Substitutions in a nanobody against Neorickettsia thymidylate kinase

The target was thymidylate kinase from Neorickettsia, an enzyme that phosphorylates thymidine monophosphate on the way to DNA synthesis. The site was a largely helical surface with adjoining loops, where hydrophobic side chains lay among charged ones.

Target sequence: MFIVLEGIDGSGKSTQVKLLSKFLAKDGYPCVLTREPGGTSFAESLRSMILHDPIDPMARLLLIVSARVDHYNKVILPALKEGKVVVCDRFIYSTLAYQGYGDKIDLQTILDLHRLSGCLVEPDLTLLLLGSGHKKLGRDNFERMPREYLSNVCMGYEKIARMYPNIHVIKCMGVGRTSEEIVKIVQGKISEKQTSSCR

Starting nanobody sequence: QVQLQESGGGLVQAGGSLRLSCAASGNTSIIDIMGWYRQAPGKEREFVAGIYESRIKYADSVKGRFTISRDNAKNTVYLQMNSLKPEDTAVYYCAAENLRTFPPYWGQGTQVTVSS

Computed backbone of the complex, before any changes:
Amino acid sequence: MFIVLEGIDGSGKSTQVKLLSKFLAKDGYPCVLTREPGGTSFAESLRSMILHDPIDPMARLLLIVSARVDHYNKVILPALKEGKVVVCDRFIYSTLAYQGYGDKIDLQTILDLHRLSGCLVEPDLTLLLLGSGHKKLGRDNFERMPREYLSNVCMGYEKIARMYPNIHVIKCMGVGRTSEEIVKIVQGKISEKQTSSCR
Amino acid sequence: QVQLQESGGGLVQAGGSLRLSCAASGNTSIIDIMGWYRQAPGKEREFVAGIYESRIKYADSVKGRFTISRDNAKNTVYLQMNSLKPEDTAVYYCAAENLRTFPPYWGQGTQVTVSS
Repeated sequence: MFIVLEGIDGSGKSTQVKLLSKFLAKDGYPCVLTREPGGTSFAESLRSMILHDPIDPMARLLLIVSARVDHYNKVILPALKEGKVVVCDRFIYSTLAYQGYGDKIDLQTILDLHRLSGCLVEPDLTLLLLGSGHKKLGRDNFERMPREYLSNVCMGYEKIARMYPNIHVIKCMGVGRTSEEIVKIVQGKISEKQTSSCR
Repeated sequence: QVQLQESGGGLVQAGGSLRLSCAASGNTSIIDIMGWYRQAPGKEREFVAGIYESRIKYADSVKGRFTISRDNAKNTVYLQMNSLKPEDTAVYYCAAENLRTFPPYWGQGTQVTVSS
């Protein structure tokens, strides 16, 4: 089961990733916790350049896709084939939001790059955390962008949520309540997949 | 410019059915997403169902009772509403979206009233 968490920085995403992973381990589900850009030695070596270097938006997109191809083939796909639950901090919808709606790269171009590279994969479940964002400034190129850019990314996430039925939008209501809602959705999805695969 | 015209609303008893239609006209080639929203008195507008390409999404409150479909030849989207409940009472709005532009195009809405 492939689970992705999405949202801008300051949405509480990293905290919720850890809490979900802890819940899955407690409930006896074999789980791989990973992140993007990153998750392999190669993909982690690209992470600083992707997040911090002042590079052309198309060049950044190609670095992201390169990192994702390696990560998917070496970590995500093998774990899924072993029947593990994968919890991934960001995936393709981050690229649609930031590179597509933020940087204004053509959405079909982004999707075609993923298709041609063999990593155009829909998660079983995406948890999109929409919240107050922007409480911290200045850690990477995305966090330092003008308010218009970040507004476009947030509006882009909302539109992406209307495009893909695997996306559940989560209103952040504090750490504990948000975690309870996430756990409820994940439990429902696990139950749904078990019954559907038997028919 | 895209224009949306809803039809099919009305008064129905609980457990009944209605079929809403939304016909799109104007520059329909720019429409990528079509869907239905609803707004009950004193509440915010909420998502009901949507179509993007072959993907269909439903709000949890309507899954298994409502069915969205599209007739591309007529540029029309439908909402078949079965097993209606008083809680489904609202103004139902059709929406059409282009992937790049904001805000969505909206219809004028059609009233659905479910009596107990």

All structures and shifts in binding described here were computed, and none was checked by experiment. Residues are numbered sequentially along each chain, without an antibody numbering scheme. Each step was compared with the template, meaning the best design up to that point.

In the starting model, the binder's CDR2 lay against the target's A161 to I167 stretch and reached its E122. The binder's CDR3 met the target's Y101, L107, M155, K159, R162 and M163.

The first step, L to K at position 99 in CDR3, left predicted affinity essentially unchanged. Like leucine, lysine made a backbone hydrogen bond to the target's Y101 and rested against its L107 and M163, while the binder's I33 gained contact with the target's K159. Lysine's long aliphatic stem could apparently stand in for leucine. The starting design remained the template.

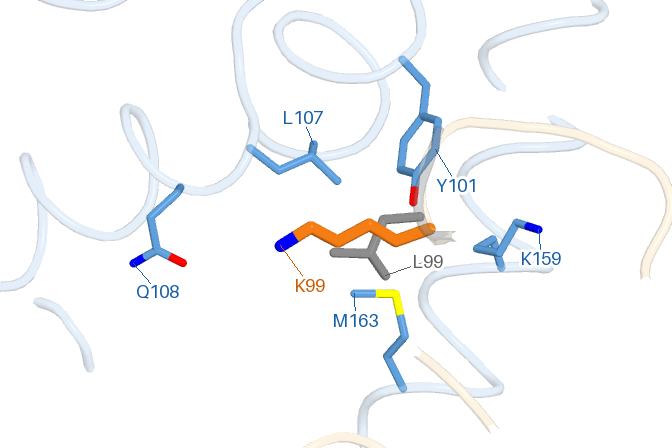
L to K at position 99 near the target's Y101, L107 and M163, with the old side chain gray, the new one orange and target residues blue. The close-ups each come from a single predicted structure, whose polar contacts are dashed; the text goes by what most predictions agree on, which may be fewer bonds.

Substituting L to F at position 99 was predicted to weaken binding sharply. The variant could not be placed reliably on the target, so its contacts were unknown. A rigid ring may have been harder to fit between the target's L107 and M163 than a flexible chain.

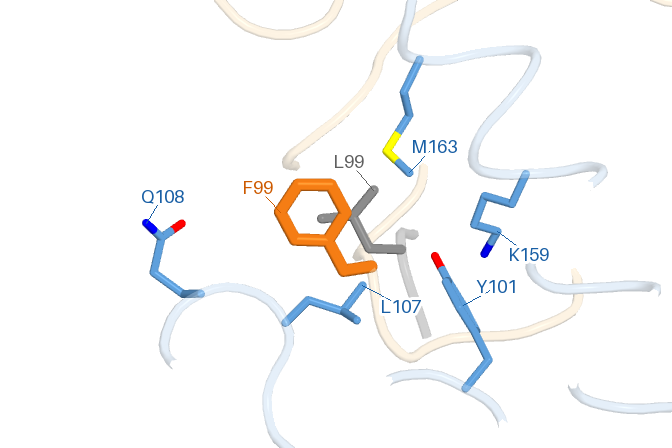
L to F at position 99, with the target's Y101, L107 and M163.

With K to E at position 57 in CDR2, computed binding went down steeply. The lysine had hydrogen bonded to the backbone of the target's A161 and I167 and lain against its P165. No dependable pose emerged for the variant. Backbone carbonyls accept hydrogen bonds, so a carboxylate would be expected to suit them poorly.

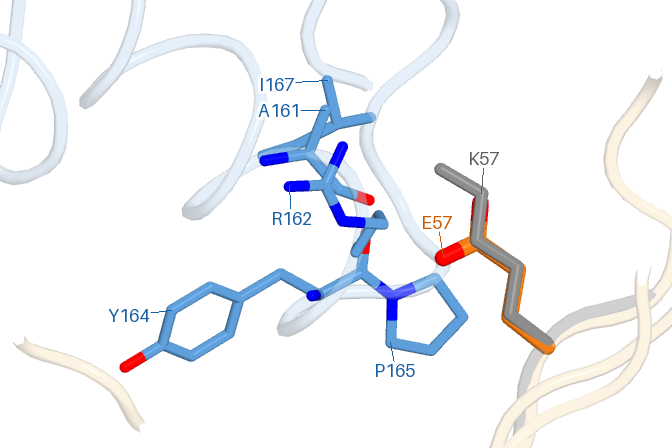
K to E at position 57, laid onto the template's pose beside the target's A161, P165 and I167.

Combining I to H at position 33 in CDR1 with E to L at position 97 in CDR3 gave a much poorer predicted binder. I33 had only grazed the target's K159 and M163, whereas E97 had formed salt bridges with its K159 and R162. Losing that charge pairing was a plausible cause, but the binding mode was uncertain and neither substitution was tested alone.

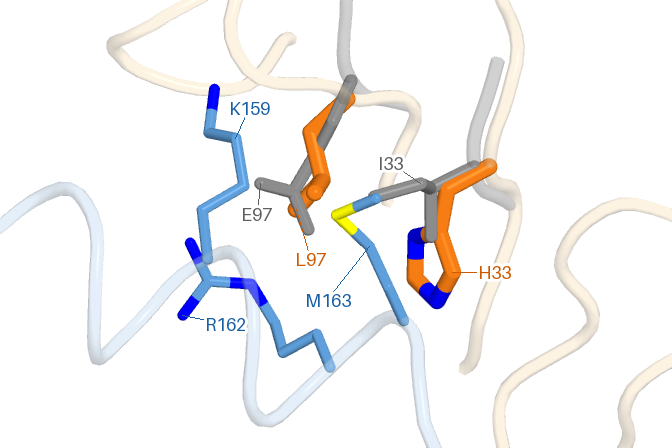
I to H at position 33 and E to L at position 97, laid onto the template's pose near the target's K159, R162 and M163.

The next step paired L to K at position 99 with F to N at position 102, both in CDR3, and predicted affinity rose. K99 kept the contacts with the target's Y101 and L107, though not M163. F102 had leaned on the target's M155 and K159; asparagine stayed against M155 and hydrogen bonded to K159. Since the lysine alone had been neutral, the gain probably came from this polar contact or from the pairing. The variant became the template.

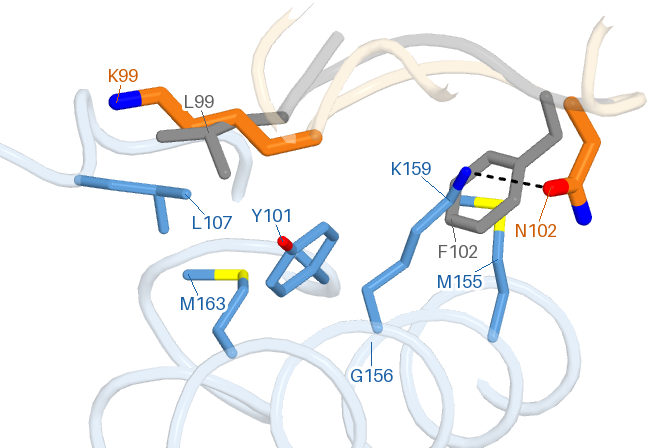
L to K at position 99 and F to N at position 102, with the target's Y101, L107, M155 and K159.

Changing R to F at position 55 in CDR2 was predicted to impair binding. Arginine had formed a salt bridge with the target's E122 while lying along its Y164 and P165. Phenylalanine touched the whole stretch from R162 to P165 but gave up the salt bridge, and the binder's K57 lost contact with the target's P165. Broader packing seemed not to repay the lost charge pair.

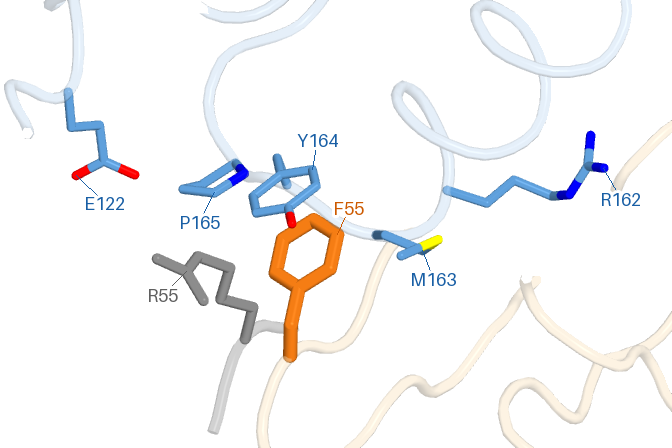
R to F at position 55, with the target's E122 and R162 to P165.

For R to N at position 100 in CDR3, computed binding went up. Arginine had hydrogen bonded to the backbone of the target's G100 and touched its L107. Asparagine instead sat against the target's D106, hydrogen bonding to it and to the backbone of L107, which suggested that a short amide matched this loop well.

Contacts shifted elsewhere too. The binder's framework residues Y37 and F47 engaged the target's R162, by a hydrogen bond and by packing respectively, and the binder's Y52 reached the target's Y164. The binder's E97 and N102 no longer rested against R162 and M155, respectively. The gain may therefore have included a resettling of the whole nanobody. N100 was carried forward.

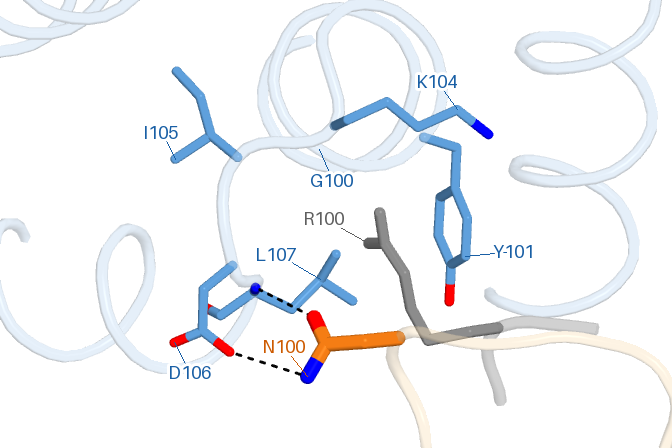
R to N at position 100, with the target's G100, D106 and L107.

Replacing K with R at position 99 made the design a poorer predicted binder. In the template, lysine now lay against the target's L107, Q108 and M163 and hydrogen bonded to Q108. Arginine preserved that bond, the backbone bond to the target's Y101 and the L107 contact, but lost the packing with Q108 and M163. The charge was the same, so the broader guanidinium group was probably a looser fit.

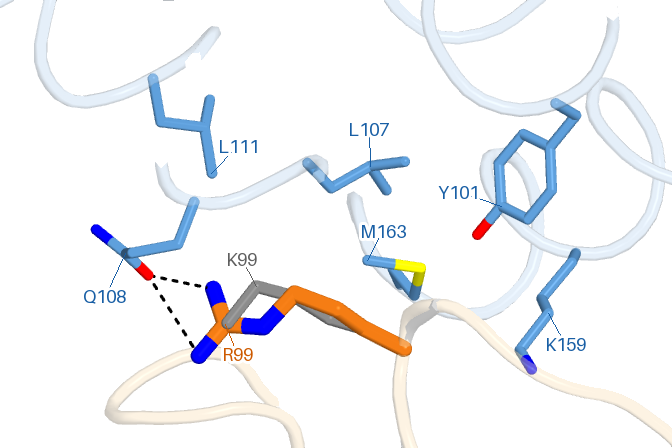
K to R at position 99, with the target's Y101, L107, Q108 and M163.

The substitution N to W at position 102 was predicted to strengthen binding. By this stage the asparagine only brushed the target's K159. Tryptophan spread across the target's Y101, M155, G156 and K159. Glycine leaves room on a helix surface, and the large indole plausibly covered that space along with the nonpolar parts of its neighbors. This design became the template.

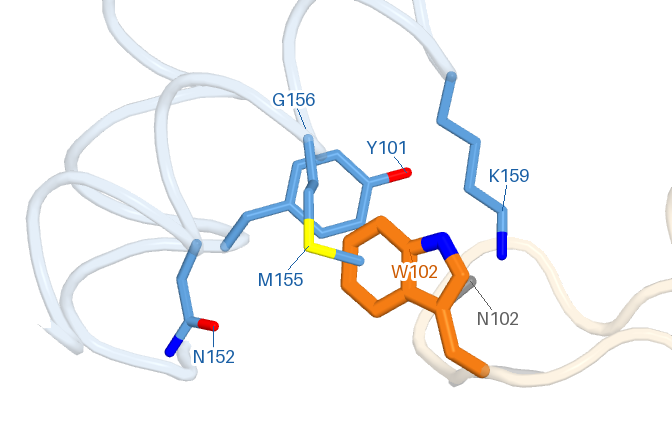
N to W at position 102, with the target's Y101, M155, G156 and K159.

When K to V at position 57 was combined with N to E at position 100, predicted affinity fell a long way. The model offered no trustworthy arrangement of the complex. Valine could not reproduce lysine's hydrogen bonds to the backbone of the target's A161 and I167, and glutamate would have brought a like charge toward the target's D106. Either could have been responsible.

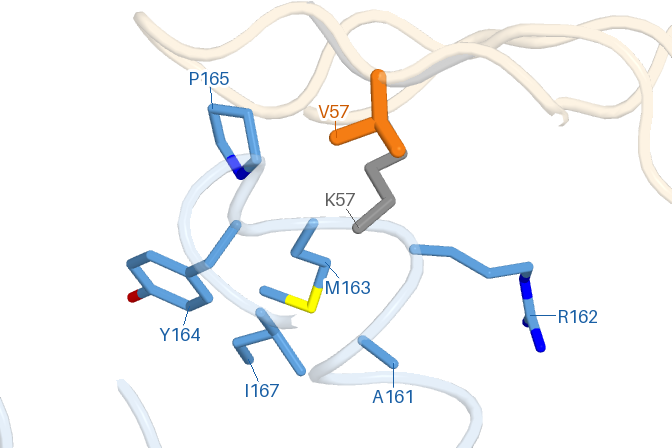
K to V at position 57, laid onto the template's pose near the target's A161, P165 and I167.

Together, I to L at position 33 and N to F at position 100 were predicted to impair binding severely. I33 had rested on the target's M163, and N100 had hydrogen bonded to its D106 and L107. A phenyl ring cannot make those bonds, which made it the likelier culprit, although without a credible pose or separate variants the leucine could not be cleared.

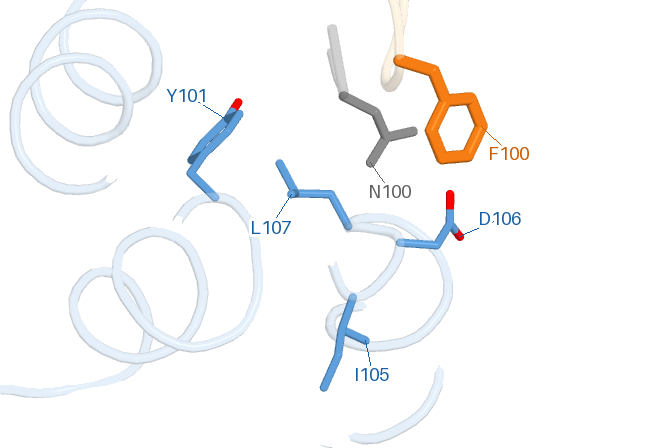
N to F at position 100, laid onto the template's pose beside the target's D106 and L107.

A step within CDR2, Y to L at position 52 with R to N at position 55, sent computed binding far down. It removed both the ring lying against the target's M163 and Y164 and the charge paired with its E122. The variant's placement was unresolved, and the loss could not be divided between the substitutions.

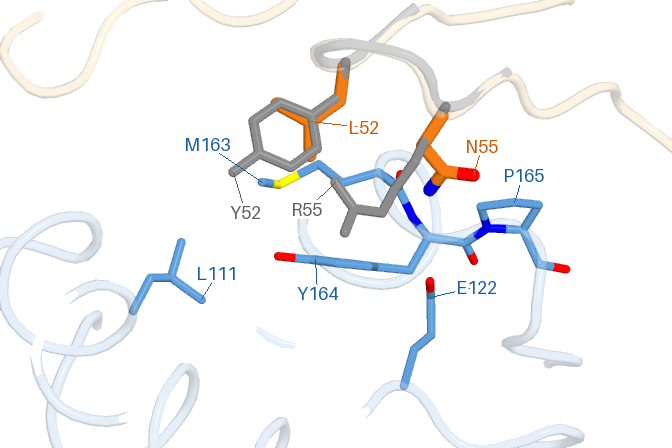
Y to L at position 52 and R to N at position 55, laid onto the template's pose near the target's E122, M163 and Y164.

Introducing I to W at position 33 and T to S at position 101 in CDR3 produced a far poorer predicted binder. Tryptophan traded isoleucine's contact with the target's M163 for a hydrogen bond to the backbone of its R162, while serine kept threonine's backbone bond to the target's K159. The binder's E97 gained packing against K159, but its W102 lost contact with both G156 and K159. The pair may have disturbed the seating of CDR3, though neither substitution was isolated.

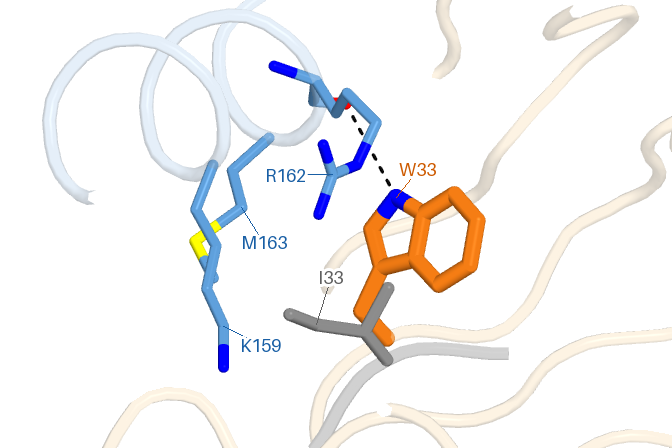
I to W at position 33, with the target's K159, R162 and M163.

Predicted affinity fell with K to F at position 99 and W to F at position 102. F99 kept the target's Y101, L107 and M163 as partners and reached its L111, but lost the hydrogen bond and packing with Q108. F102 still covered the target's Y101, M155 and K159 but missed G156. The binder's N100 gained packing against the target's L107. A ring could thus be accommodated at position 99 in this setting, and either the lost Q108 bond or the smaller ring at 102 might have explained the decline.

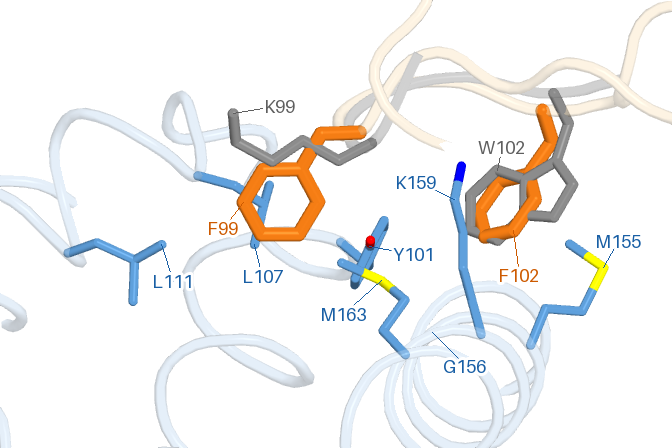
K to F at position 99 and W to F at position 102, with the target's L107, L111, M155 and G156.

On its own, W to K at position 102 was predicted to weaken binding greatly. Lysine touched the target's M155 and made a hydrogen bond to its N152 and a backbone bond to its K159, but gave up the packing on Y101, G156 and K159. The binder's Y52 also lost the target's Y164. Neutral asparagine had been acceptable here earlier, so a positive charge beside K159 may have compounded the loss of the indole.

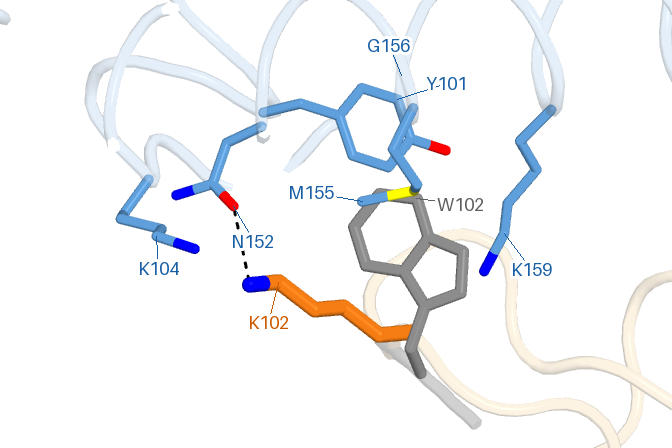
W to K at position 102, with the target's Y101, N152, M155, G156 and K159.

After Y to S at position 52, computed binding dropped heavily. Tyrosine had lain against the target's M163 and Y164, and the variant had no well-defined pose. Serine retained a hydroxyl but was presumably too small to cover that hydrophobic surface.

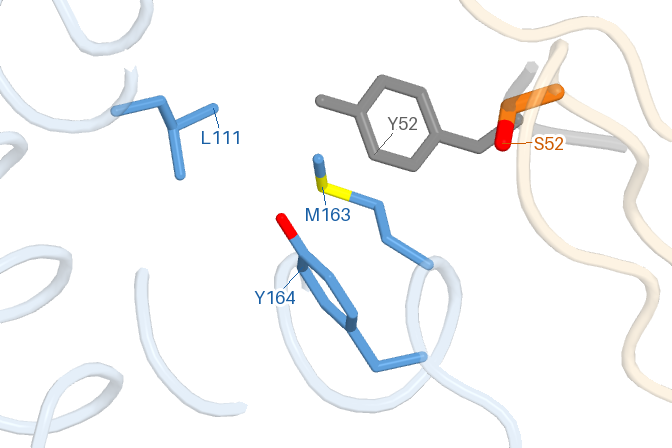
Y to S at position 52, laid onto the template's pose beside the target's M163 and Y164.

The combination of R to W at position 55 and N to S at position 98 in CDR3 was a much poorer predicted binder. Tryptophan could not replace arginine's salt bridge with the target's E122. N98 had bonded to the target's K159 through its backbone, which serine could in principle also do. This pointed toward position 55, but the variant could not be positioned with confidence and serine might have altered the loop's shape.

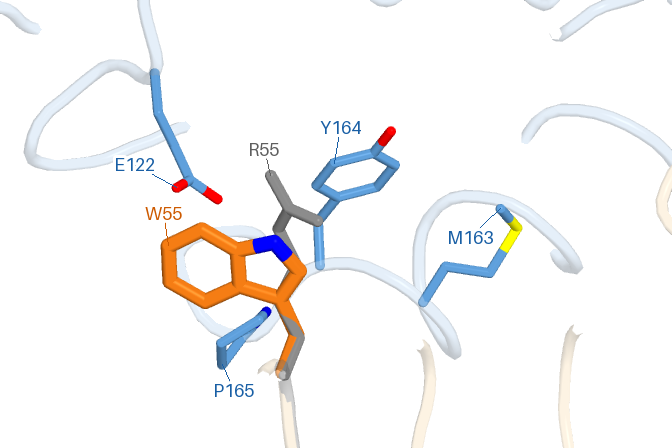
R to W at position 55, laid onto the template's pose near the target's E122, Y164 and P165.

Exchanging Y for F at position 52 made little difference to predicted binding. Phenylalanine covered the target's M163 and Y164 as tyrosine had, although the binder's K99 lost contact with M163. Set beside the serine result, this suggested that the ring mattered and the hydroxyl was dispensable. The template kept its tyrosine.

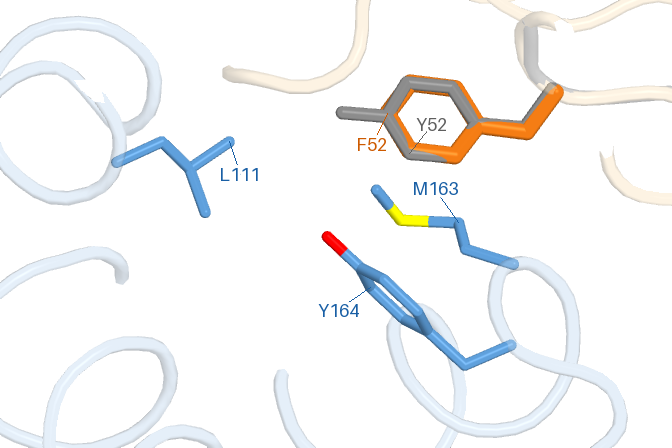
Y to F at position 52, with the target's L111, M163 and Y164.

The best design overall was the template established by N to W at position 102. It differed from the start by L to K at position 99, R to N at position 100 and F to W at position 102. It was a far better predicted binder than the starting nanobody, and its interface was modelled with confidence.

Final nanobody sequence: QVQLQESGGGLVQAGGSLRLSCAASGNTSIIDIMGWYRQAPGKEREFVAGIYESRIKYADSVKGRFTISRDNAKNTVYLQMNSLKPEDTAVYYCAAENKNTWPPYWGQGTQVTVSS

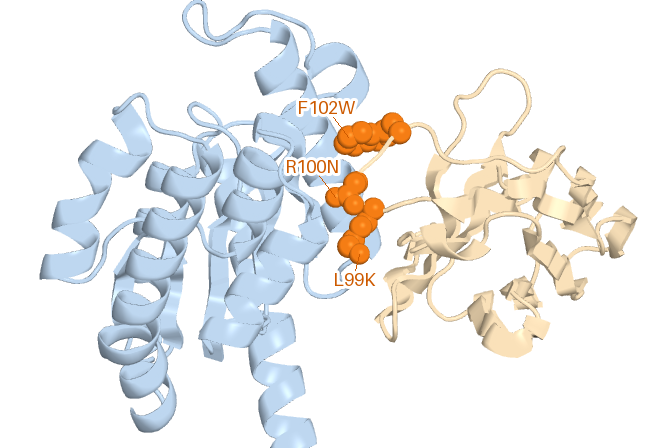
The final complex, with the target pale blue, the binder pale orange and the side chains that differ from the start as orange spheres.

In the binder's CDR3, the predictions favored a large aromatic side chain at position 102, with tryptophan covering the target's Y101, M155, G156 and K159. They favored a short neutral amide at position 100 for the target's D106 and L107, and a slender, flexible chain at position 99, where lysine could lie along the target's L107 and bond to its Q108. The best design also retained E97 opposite the target's K159 and R162, backbone bonds from positions 98 and 101 to K159, and I33 against the target's M163, though those positions were only varied in pairs.

In CDR2, the predictions favored an aromatic ring at position 52 over the target's M163 and Y164, arginine at 55 for its E122, and lysine at 57 for the backbone of its A161 and I167. They argued against serine at 52, glutamate at 57, phenylalanine or arginine at 99, lysine at 102, and trading the salt bridge at 55 for more hydrophobic contact.